# Designing a minibinder against a Paenibacillus DUF7674 family protein

The surface this binder covers is built from helices of its target, a DUF7674 family protein from Paenibacillus. It combines a stretch of aromatic and aliphatic side chains with an acidic patch and scattered basic residues. All structures and outcomes described here are model predictions, not experimental findings.

Target sequence: MIQKEQVMDMIIKACLSYKNRYSIYLKDNYEVGEERLLYVDITDFIDHMFERYQKRCIEELDKVFDCIEELHLNGDDYVKEWATIGFLEIFRTNYYERILSLMNLIFI

Starting binder, 63 residues: DERERYEELMRLIKRIDSEEAMKVARLAAALLKFAMTTDDPILREIALSRFDRRMDELEELLQ

Co-folded model of the target and the binder:
């Protein structure tokens, strides 16, 4: 079964454009050997996905969904929940809220 | 339509007899929920397409 320590390596393989940003994120947010908080980490990845989508760079979306579905099917209980309740729920919510926030800035 | 998709998934769930089929059905349900609740038409179509493929997989597992 896929364990939480394997998740971000699989995400990077599906979304290669996130690799350099992820390296910086790790340096800014974790010490060496520190346990990973995937429900916190997911936000930076979703921000990256949203920024790519706004630039109309959507070629990685299929690979990301492939990865998320694999994590659900073959992950342990934590990873399964992260893939669906975590990623899919947050990706939907953050996208909508980001659009609304952008619209509010324009109207001010 | 998404309502027909939901009803078909519910029908297949009643026939599940394996852990593998249950995992596929749960994934299909999550994809359908995403599609029904997103406001983005591109993301909706992606999720619906993936839901339909997982429904095909679920039907194969039930045969």
């Amino acid at each position: 079964m896929i364990q939480k320590e394997q998740v971000m390596d699989m995400i990077i393989k599906a979304c290669l454009s996130y690799k350099n940003r992820y390296s910086i994120y790790l340096k800014d947010n974790y010490e060496v050997g520190e346990e990973r908080l995937l429900y916190v980490d997911i936000t930076d990845f979703i921000d990256h996905m949203f920024e790519r989508y706004q630039k109309r760079c959507i070629e990685e979306l299929d690979k990301v969904f492939d990865c998320i579905e694999e994590l659900h099917l073959n992950g342990d209980d934590y990873v399964k929940e992260w893939a669906t309740i975590g990623f899919l729920e947050i990706f939907r919510t953050n996208y909508y809220e980001r659009i609304l926030s952008l619209m509010n800035l324009i109207f001010i | 339509d998404e309502r027909e998709r939901y009803e078909e998934l519910m029908r297949l769930i009643k026939r599940i007899d394996s852990e593998e089929a249950m995992k596929v059905a749960r994934l299909a349900a999550a994809l359908l929920k995403f599609a029904m609740t997103t406001d983005d038409p591109i993301l909706r179509e992606i999720a619906l397409s993936r839901f339909d493929r997982r429904m095909d997989e679920l039907e194969e597992l039930l045969q």

The binder meets the target through helices 2 and 3 and the loop between them. Every swap is made in the binder, and each mutant is built on and compared with the current lead, the best design up to that point.

## Helix 3 and the acidic patch

The mutant combining D40H, R50Y and R54K underperforms the starting design in silico by a wide margin. Originally, the binder's Asp40 hydrogen-bonds to the target's Tyr53 and Tyr95. Binder Arg50 forms salt bridges with target Asp62, Asp66 and Glu69, and binder Arg54 also pairs with Glu69. The mutant cannot be placed reliably on the target. Removing a positive charge from the acidic patch is a plausible cause, but the three swaps cannot be separated.

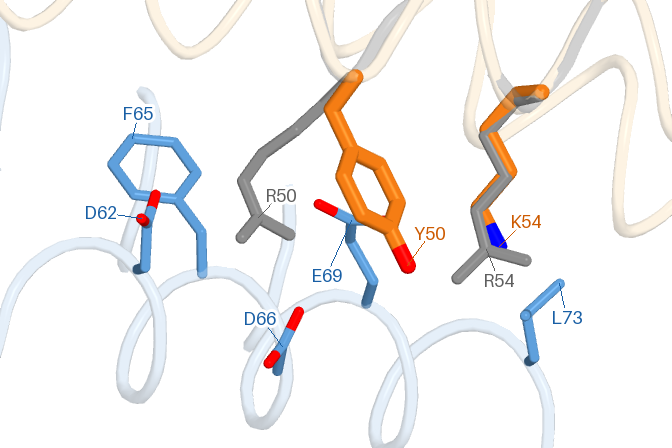
R50Y and R54K, laid onto the earlier pose, with old side chains in gray, new ones in orange, and target Asp62, Phe65, Asp66, Glu69 and Leu73 in blue. In every panel, a dashed line is a polar contact in that particular model; the text follows the consensus of the predictions, so the two can differ.

R54Y alone leaves predicted affinity about unchanged. The tyrosine trades the salt bridge to target Glu69 for a hydrogen bond and packing against that residue, suggesting that position 54 need not be charged.

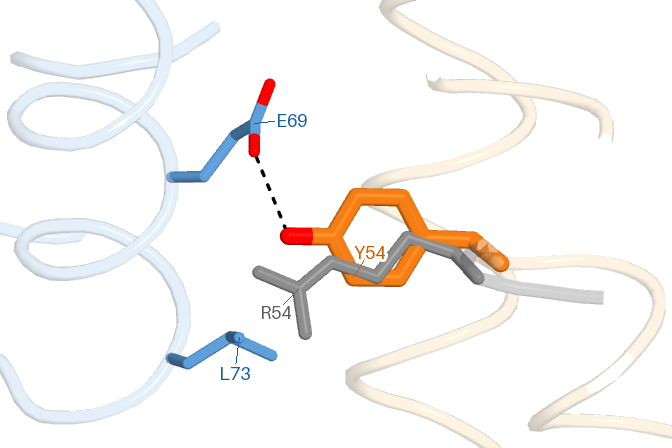
R54Y beside target Glu69 and Leu73.

R54W is expected to enhance affinity. Like tyrosine, tryptophan hydrogen-bonds to target Glu69 and rests against it, but its larger ring system also reaches target Leu73. That added nonpolar contact probably explains the difference. This mutant becomes the current lead.

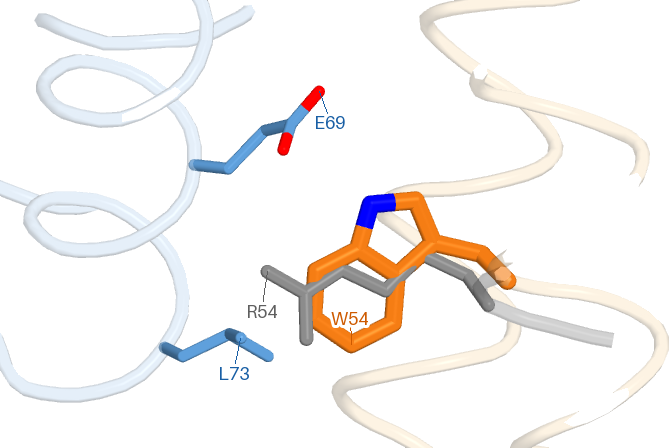
R54W with target Glu69 and Leu73.

## The nonpolar stretch and its borders

With L43M, the design underperforms in silico. The binder's Leu43 lies against the target's Phe91 and Tyr95, whereas methionine contacts Tyr53 and Leu61 instead. Both side chains are hydrophobic, so shape may be what matters: branched leucine seems to fit the aromatic rings better.

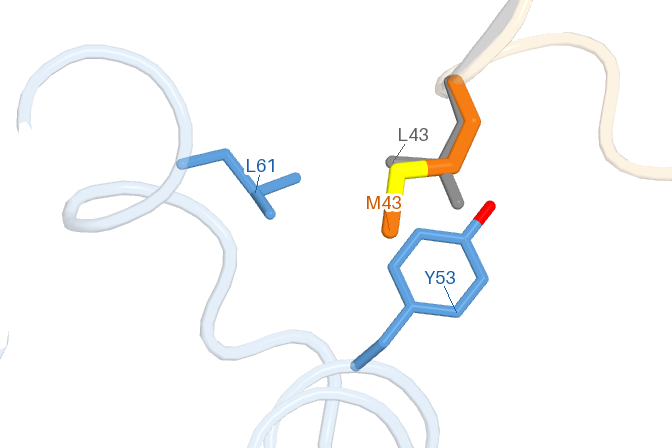
L43M near target Tyr53 and Leu61, with the old binder laid onto the new pose.

Together, L31M, T38W and R50K are expected to reduce affinity sharply. In the current lead, binder Leu31 and Arg50 both lean on target Phe65, while binder Thr38 only grazes target Arg92 and Tyr95. No dependable binding mode emerges for the mutant. Lysine keeps the positive charge but lacks arginine's broad hydrogen-bonding group, which could matter, though either of the other swaps might be responsible.

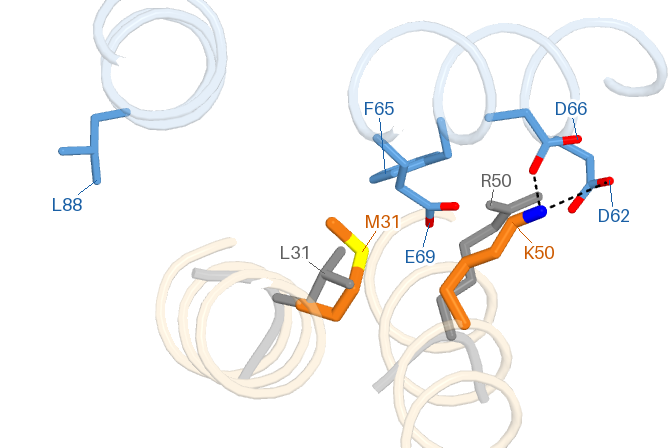
R50K and L31M with target Asp62, Phe65, Asp66, Glu69 and Leu88.

The combination of T38D, I46V and R50H underperforms the current lead in silico. Binder His50 hydrogen-bonds to target Asp62 and Glu69, but the salt bridges of Arg50 are gone. The shorter Val46 keeps target Phe65 and loses Leu61, and binder Asp38 hardly engages the target. A new salt bridge from binder Arg53 to target Asp62 apparently does not compensate, although no single swap can be blamed.

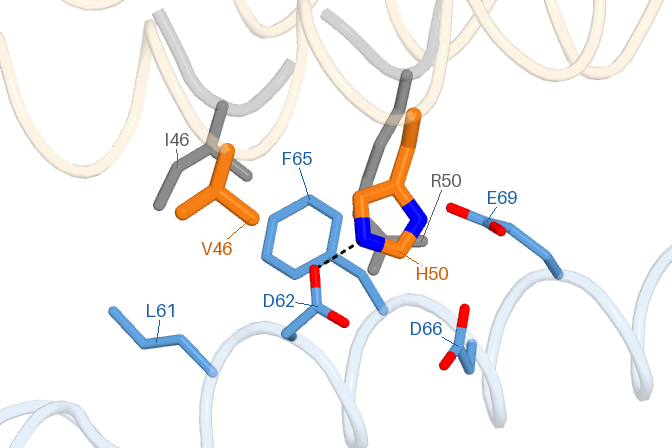
R50H and I46V with target Leu61, Asp62, Phe65, Asp66 and Glu69.

## Helix 2 against the target

F34L is expected to reduce affinity. The binder's Phe34 nestles among the target's Phe65, Leu88, Phe91 and Arg92. Leucine retains Phe65 and Arg92 but no longer reaches Leu88 or Phe91, so it probably leaves this hydrophobic site underfilled.

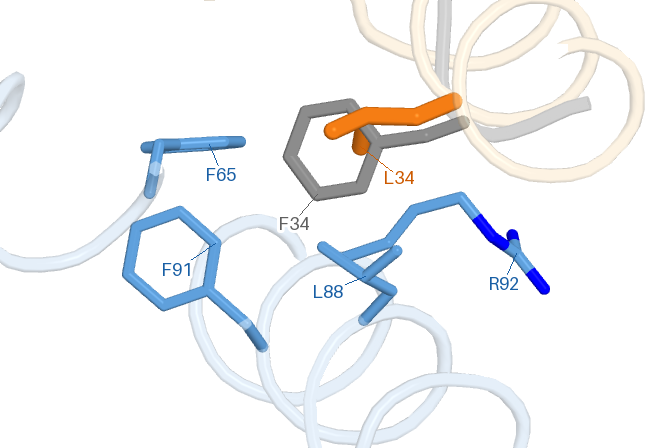
F34L among target Phe65, Leu88, Phe91 and Arg92.

A large drop in predicted affinity follows L27K. Binder Leu27 sits against target Glu69, His72 and Leu73, and with lysine there, the complex has no trustworthy predicted arrangement. A nearby glutamate does not guarantee a good home for a positive charge. The likely costs are lost nonpolar packing and stripping water from the lysine's charged tip.

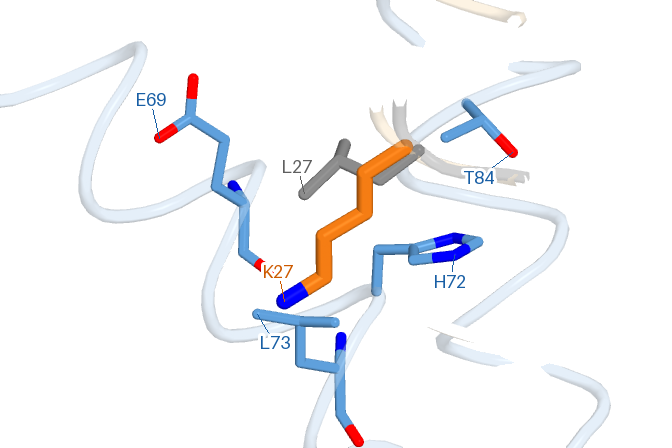
L27K, laid onto the earlier pose, with target Glu69, His72, Leu73 and Thr84.

The A30R mutant underperforms in silico. Alanine and arginine both contact target Thr84, so the contacts alone do not explain the result. Arginine gains no salt bridge, and its bulk may be awkward where the binder's helix approaches the target closely.

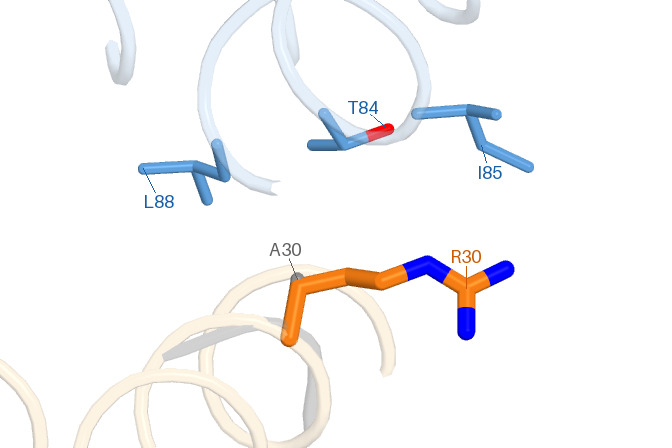
A30R near target Thr84, Ile85 and Leu88.

## Helix 1, the loop and the interface rim

R11E outperforms the current lead in silico and takes its place. Neither side chain at this helix 1 position makes lasting contact with the target, so direct interactions offer no explanation. Elsewhere, binder Lys23 no longer holds its charge close to that of target Lys80, and binder Leu43 loses contact with target Tyr95. An indirect effect through overall charge or helix positioning is possible but uncertain.

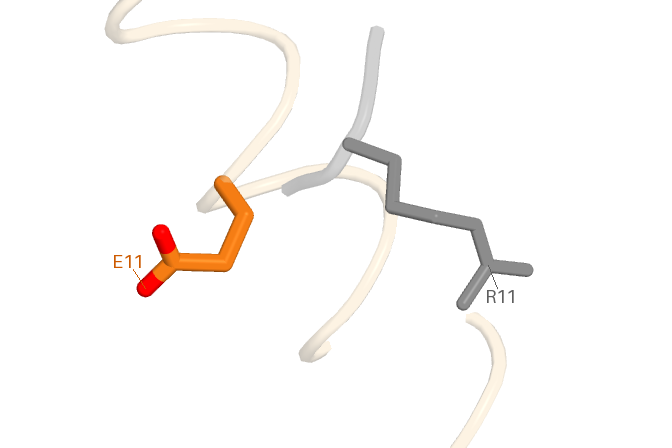
R11E, with the old binder laid onto the new pose and no target residue close enough to draw.

T38I performs about as well as the current lead in silico. In the binder's loop, threonine has no consistent partner at this stage, while isoleucine settles against target Arg92 and Tyr95. However, the like charges of binder Lys23 and target Lys80 come close again, which may offset the new packing. The swap is not kept.

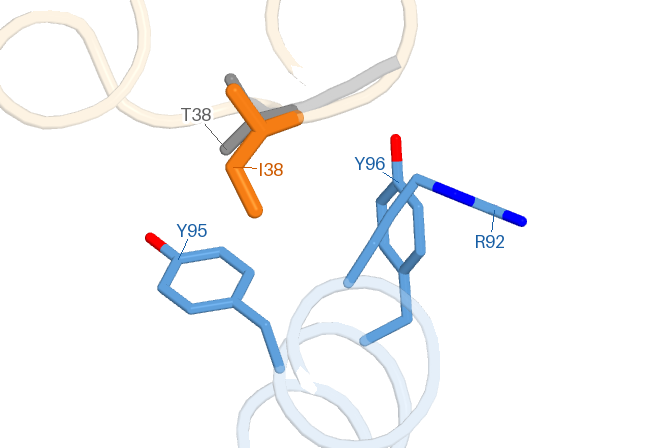
T38I with target Arg92, Tyr95 and Tyr96.

Predicted affinity also holds steady with E8S, R26E and K33H together. Binder position 8 remains out of contact. Binder Arg26 only skims target His72, whereas Glu26 forms a salt bridge with target Lys80. Binder His33, like the lysine before it, just brushes target Glu89. Meanwhile, binder Lys23 loses its packing on Lys80 and a hydrogen bond to the backbone of target Leu73, perhaps cancelling the gain. The current lead stays.

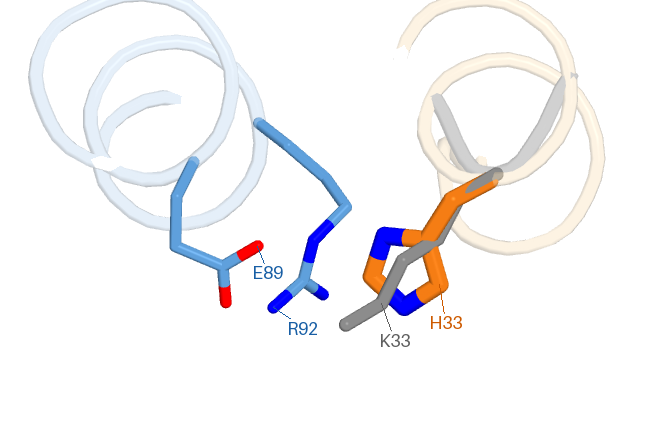
K33H near target Glu89 and Arg92.

## Packing along helices 2 and 3

I46M makes no appreciable difference in silico. Methionine preserves isoleucine's contacts with target Leu61 and Phe65 and adds Asp62, while binder Ile42 slips away from target Tyr53. Either nonpolar side chain seems adequate, and isoleucine stays.

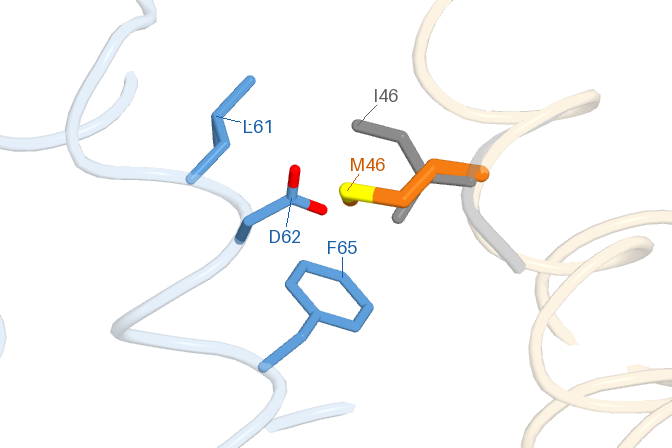
I46M with target Leu61, Asp62 and Phe65.

Combining R26E, K33H and T38I is expected to enhance affinity, and this mutant becomes the current lead. Binder Glu26 pairs with target Lys80, binder His33 now hydrogen-bonds to target Glu89, and binder Ile38 covers target Arg92 and Tyr95. The unchanged Leu43 also gains contact with target Tyr53 and Tyr95, although binder Lys23 gives up the same interactions as before. Each swap appeared earlier in a neutral mutant, so the benefit may come from small contributions acting together.

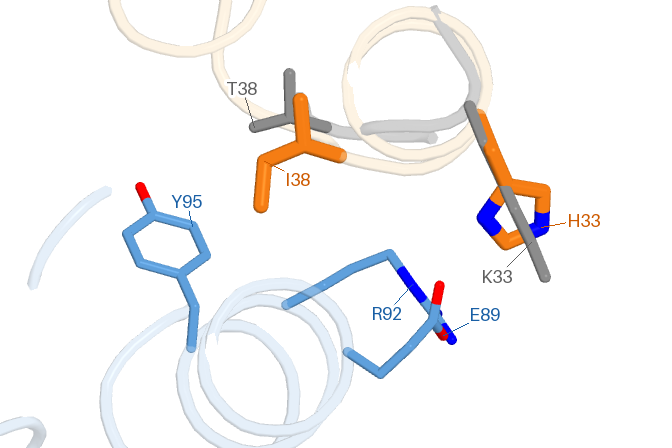
T38I and K33H with target Glu89, Arg92 and Tyr95.

On this new background, I46M again leaves predicted affinity essentially level. Both side chains contact target Leu61 and Phe65, consistent with a position that tolerates either shape. Isoleucine is retained.

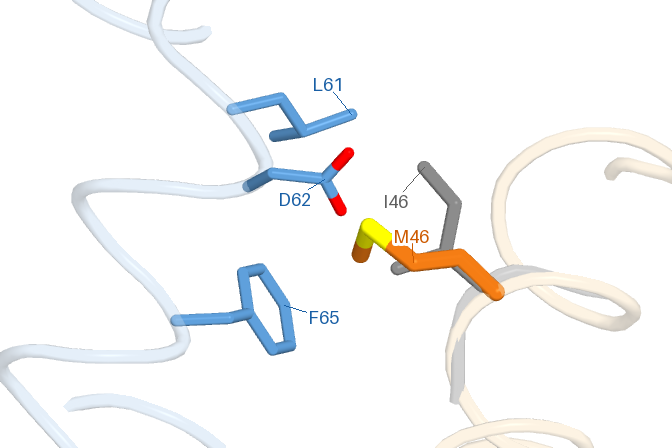
I46M in the updated binder, beside target Leu61, Asp62 and Phe65.

F51A roughly matches the current lead in silico. Although it neighbors the binder's Arg50, position 51 has no persistent target contact as either phenylalanine or alanine, which probably explains why the ring is dispensable. The swap is not adopted.

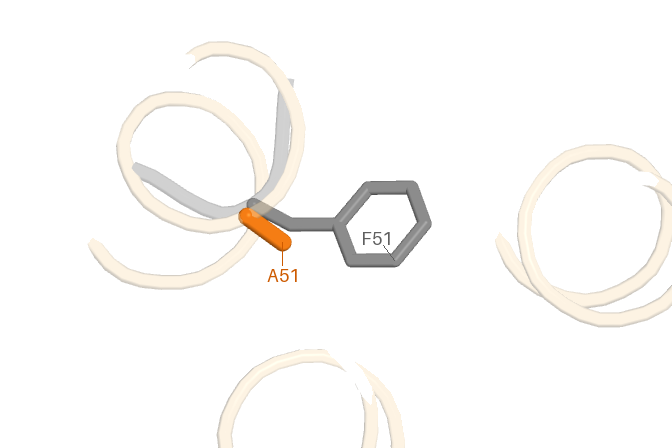
F51A, with no target residue near enough to draw.

## The whole interface

The best design overall carries R11E, R26E, K33H, T38I and R54W. It outperforms the starting binder in silico by a large margin, and its interface is predicted with confidence.

Final binder: DERERYEELMELIKRIDSEEAMKVAELAAALLHFAMTIDDPILREIALSRFDRWMDELEELLQ

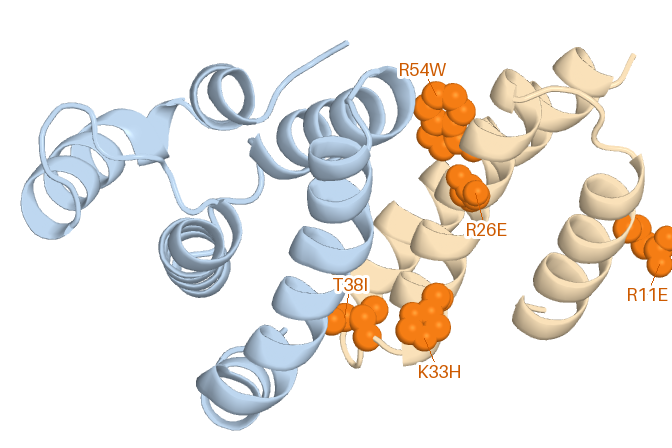
The final complex, with the target in pale blue, the binder in pale orange and the changed side chains as orange spheres.

The predictions favor a well-fitted nonpolar center on the binder: Leu27 against target His72 and Leu73, a large aromatic Phe34 reaching target Leu88 and Phe91, Leu43 against target Phe91 and Tyr95, and a small Ala30 facing target Thr84. Binder position 46 accepts isoleucine or methionine over target Leu61 and Phe65.

At the target's acidic patch, they favor tryptophan at binder position 54, spanning Glu69 and Leu73, and keeping Arg50. Every mutant lacking that arginine underperforms, though each carries other swaps too, and the case for keeping binder Leu31 and Asp40 has the same limitation. Around the rim, the favored combination is an acidic Glu26 for target Lys80, a hydrogen-bonding His33 for Glu89 and a nonpolar Ile38 over Arg92 and Tyr95. Away from the interface, Glu11 is preferred for reasons that remain unclear.

The predictions argue against lysine at binder position 27, a bulky charged residue at 30, shrinking the aromatic side chain at 34, and replacing the branched leucine at 43 with methionine.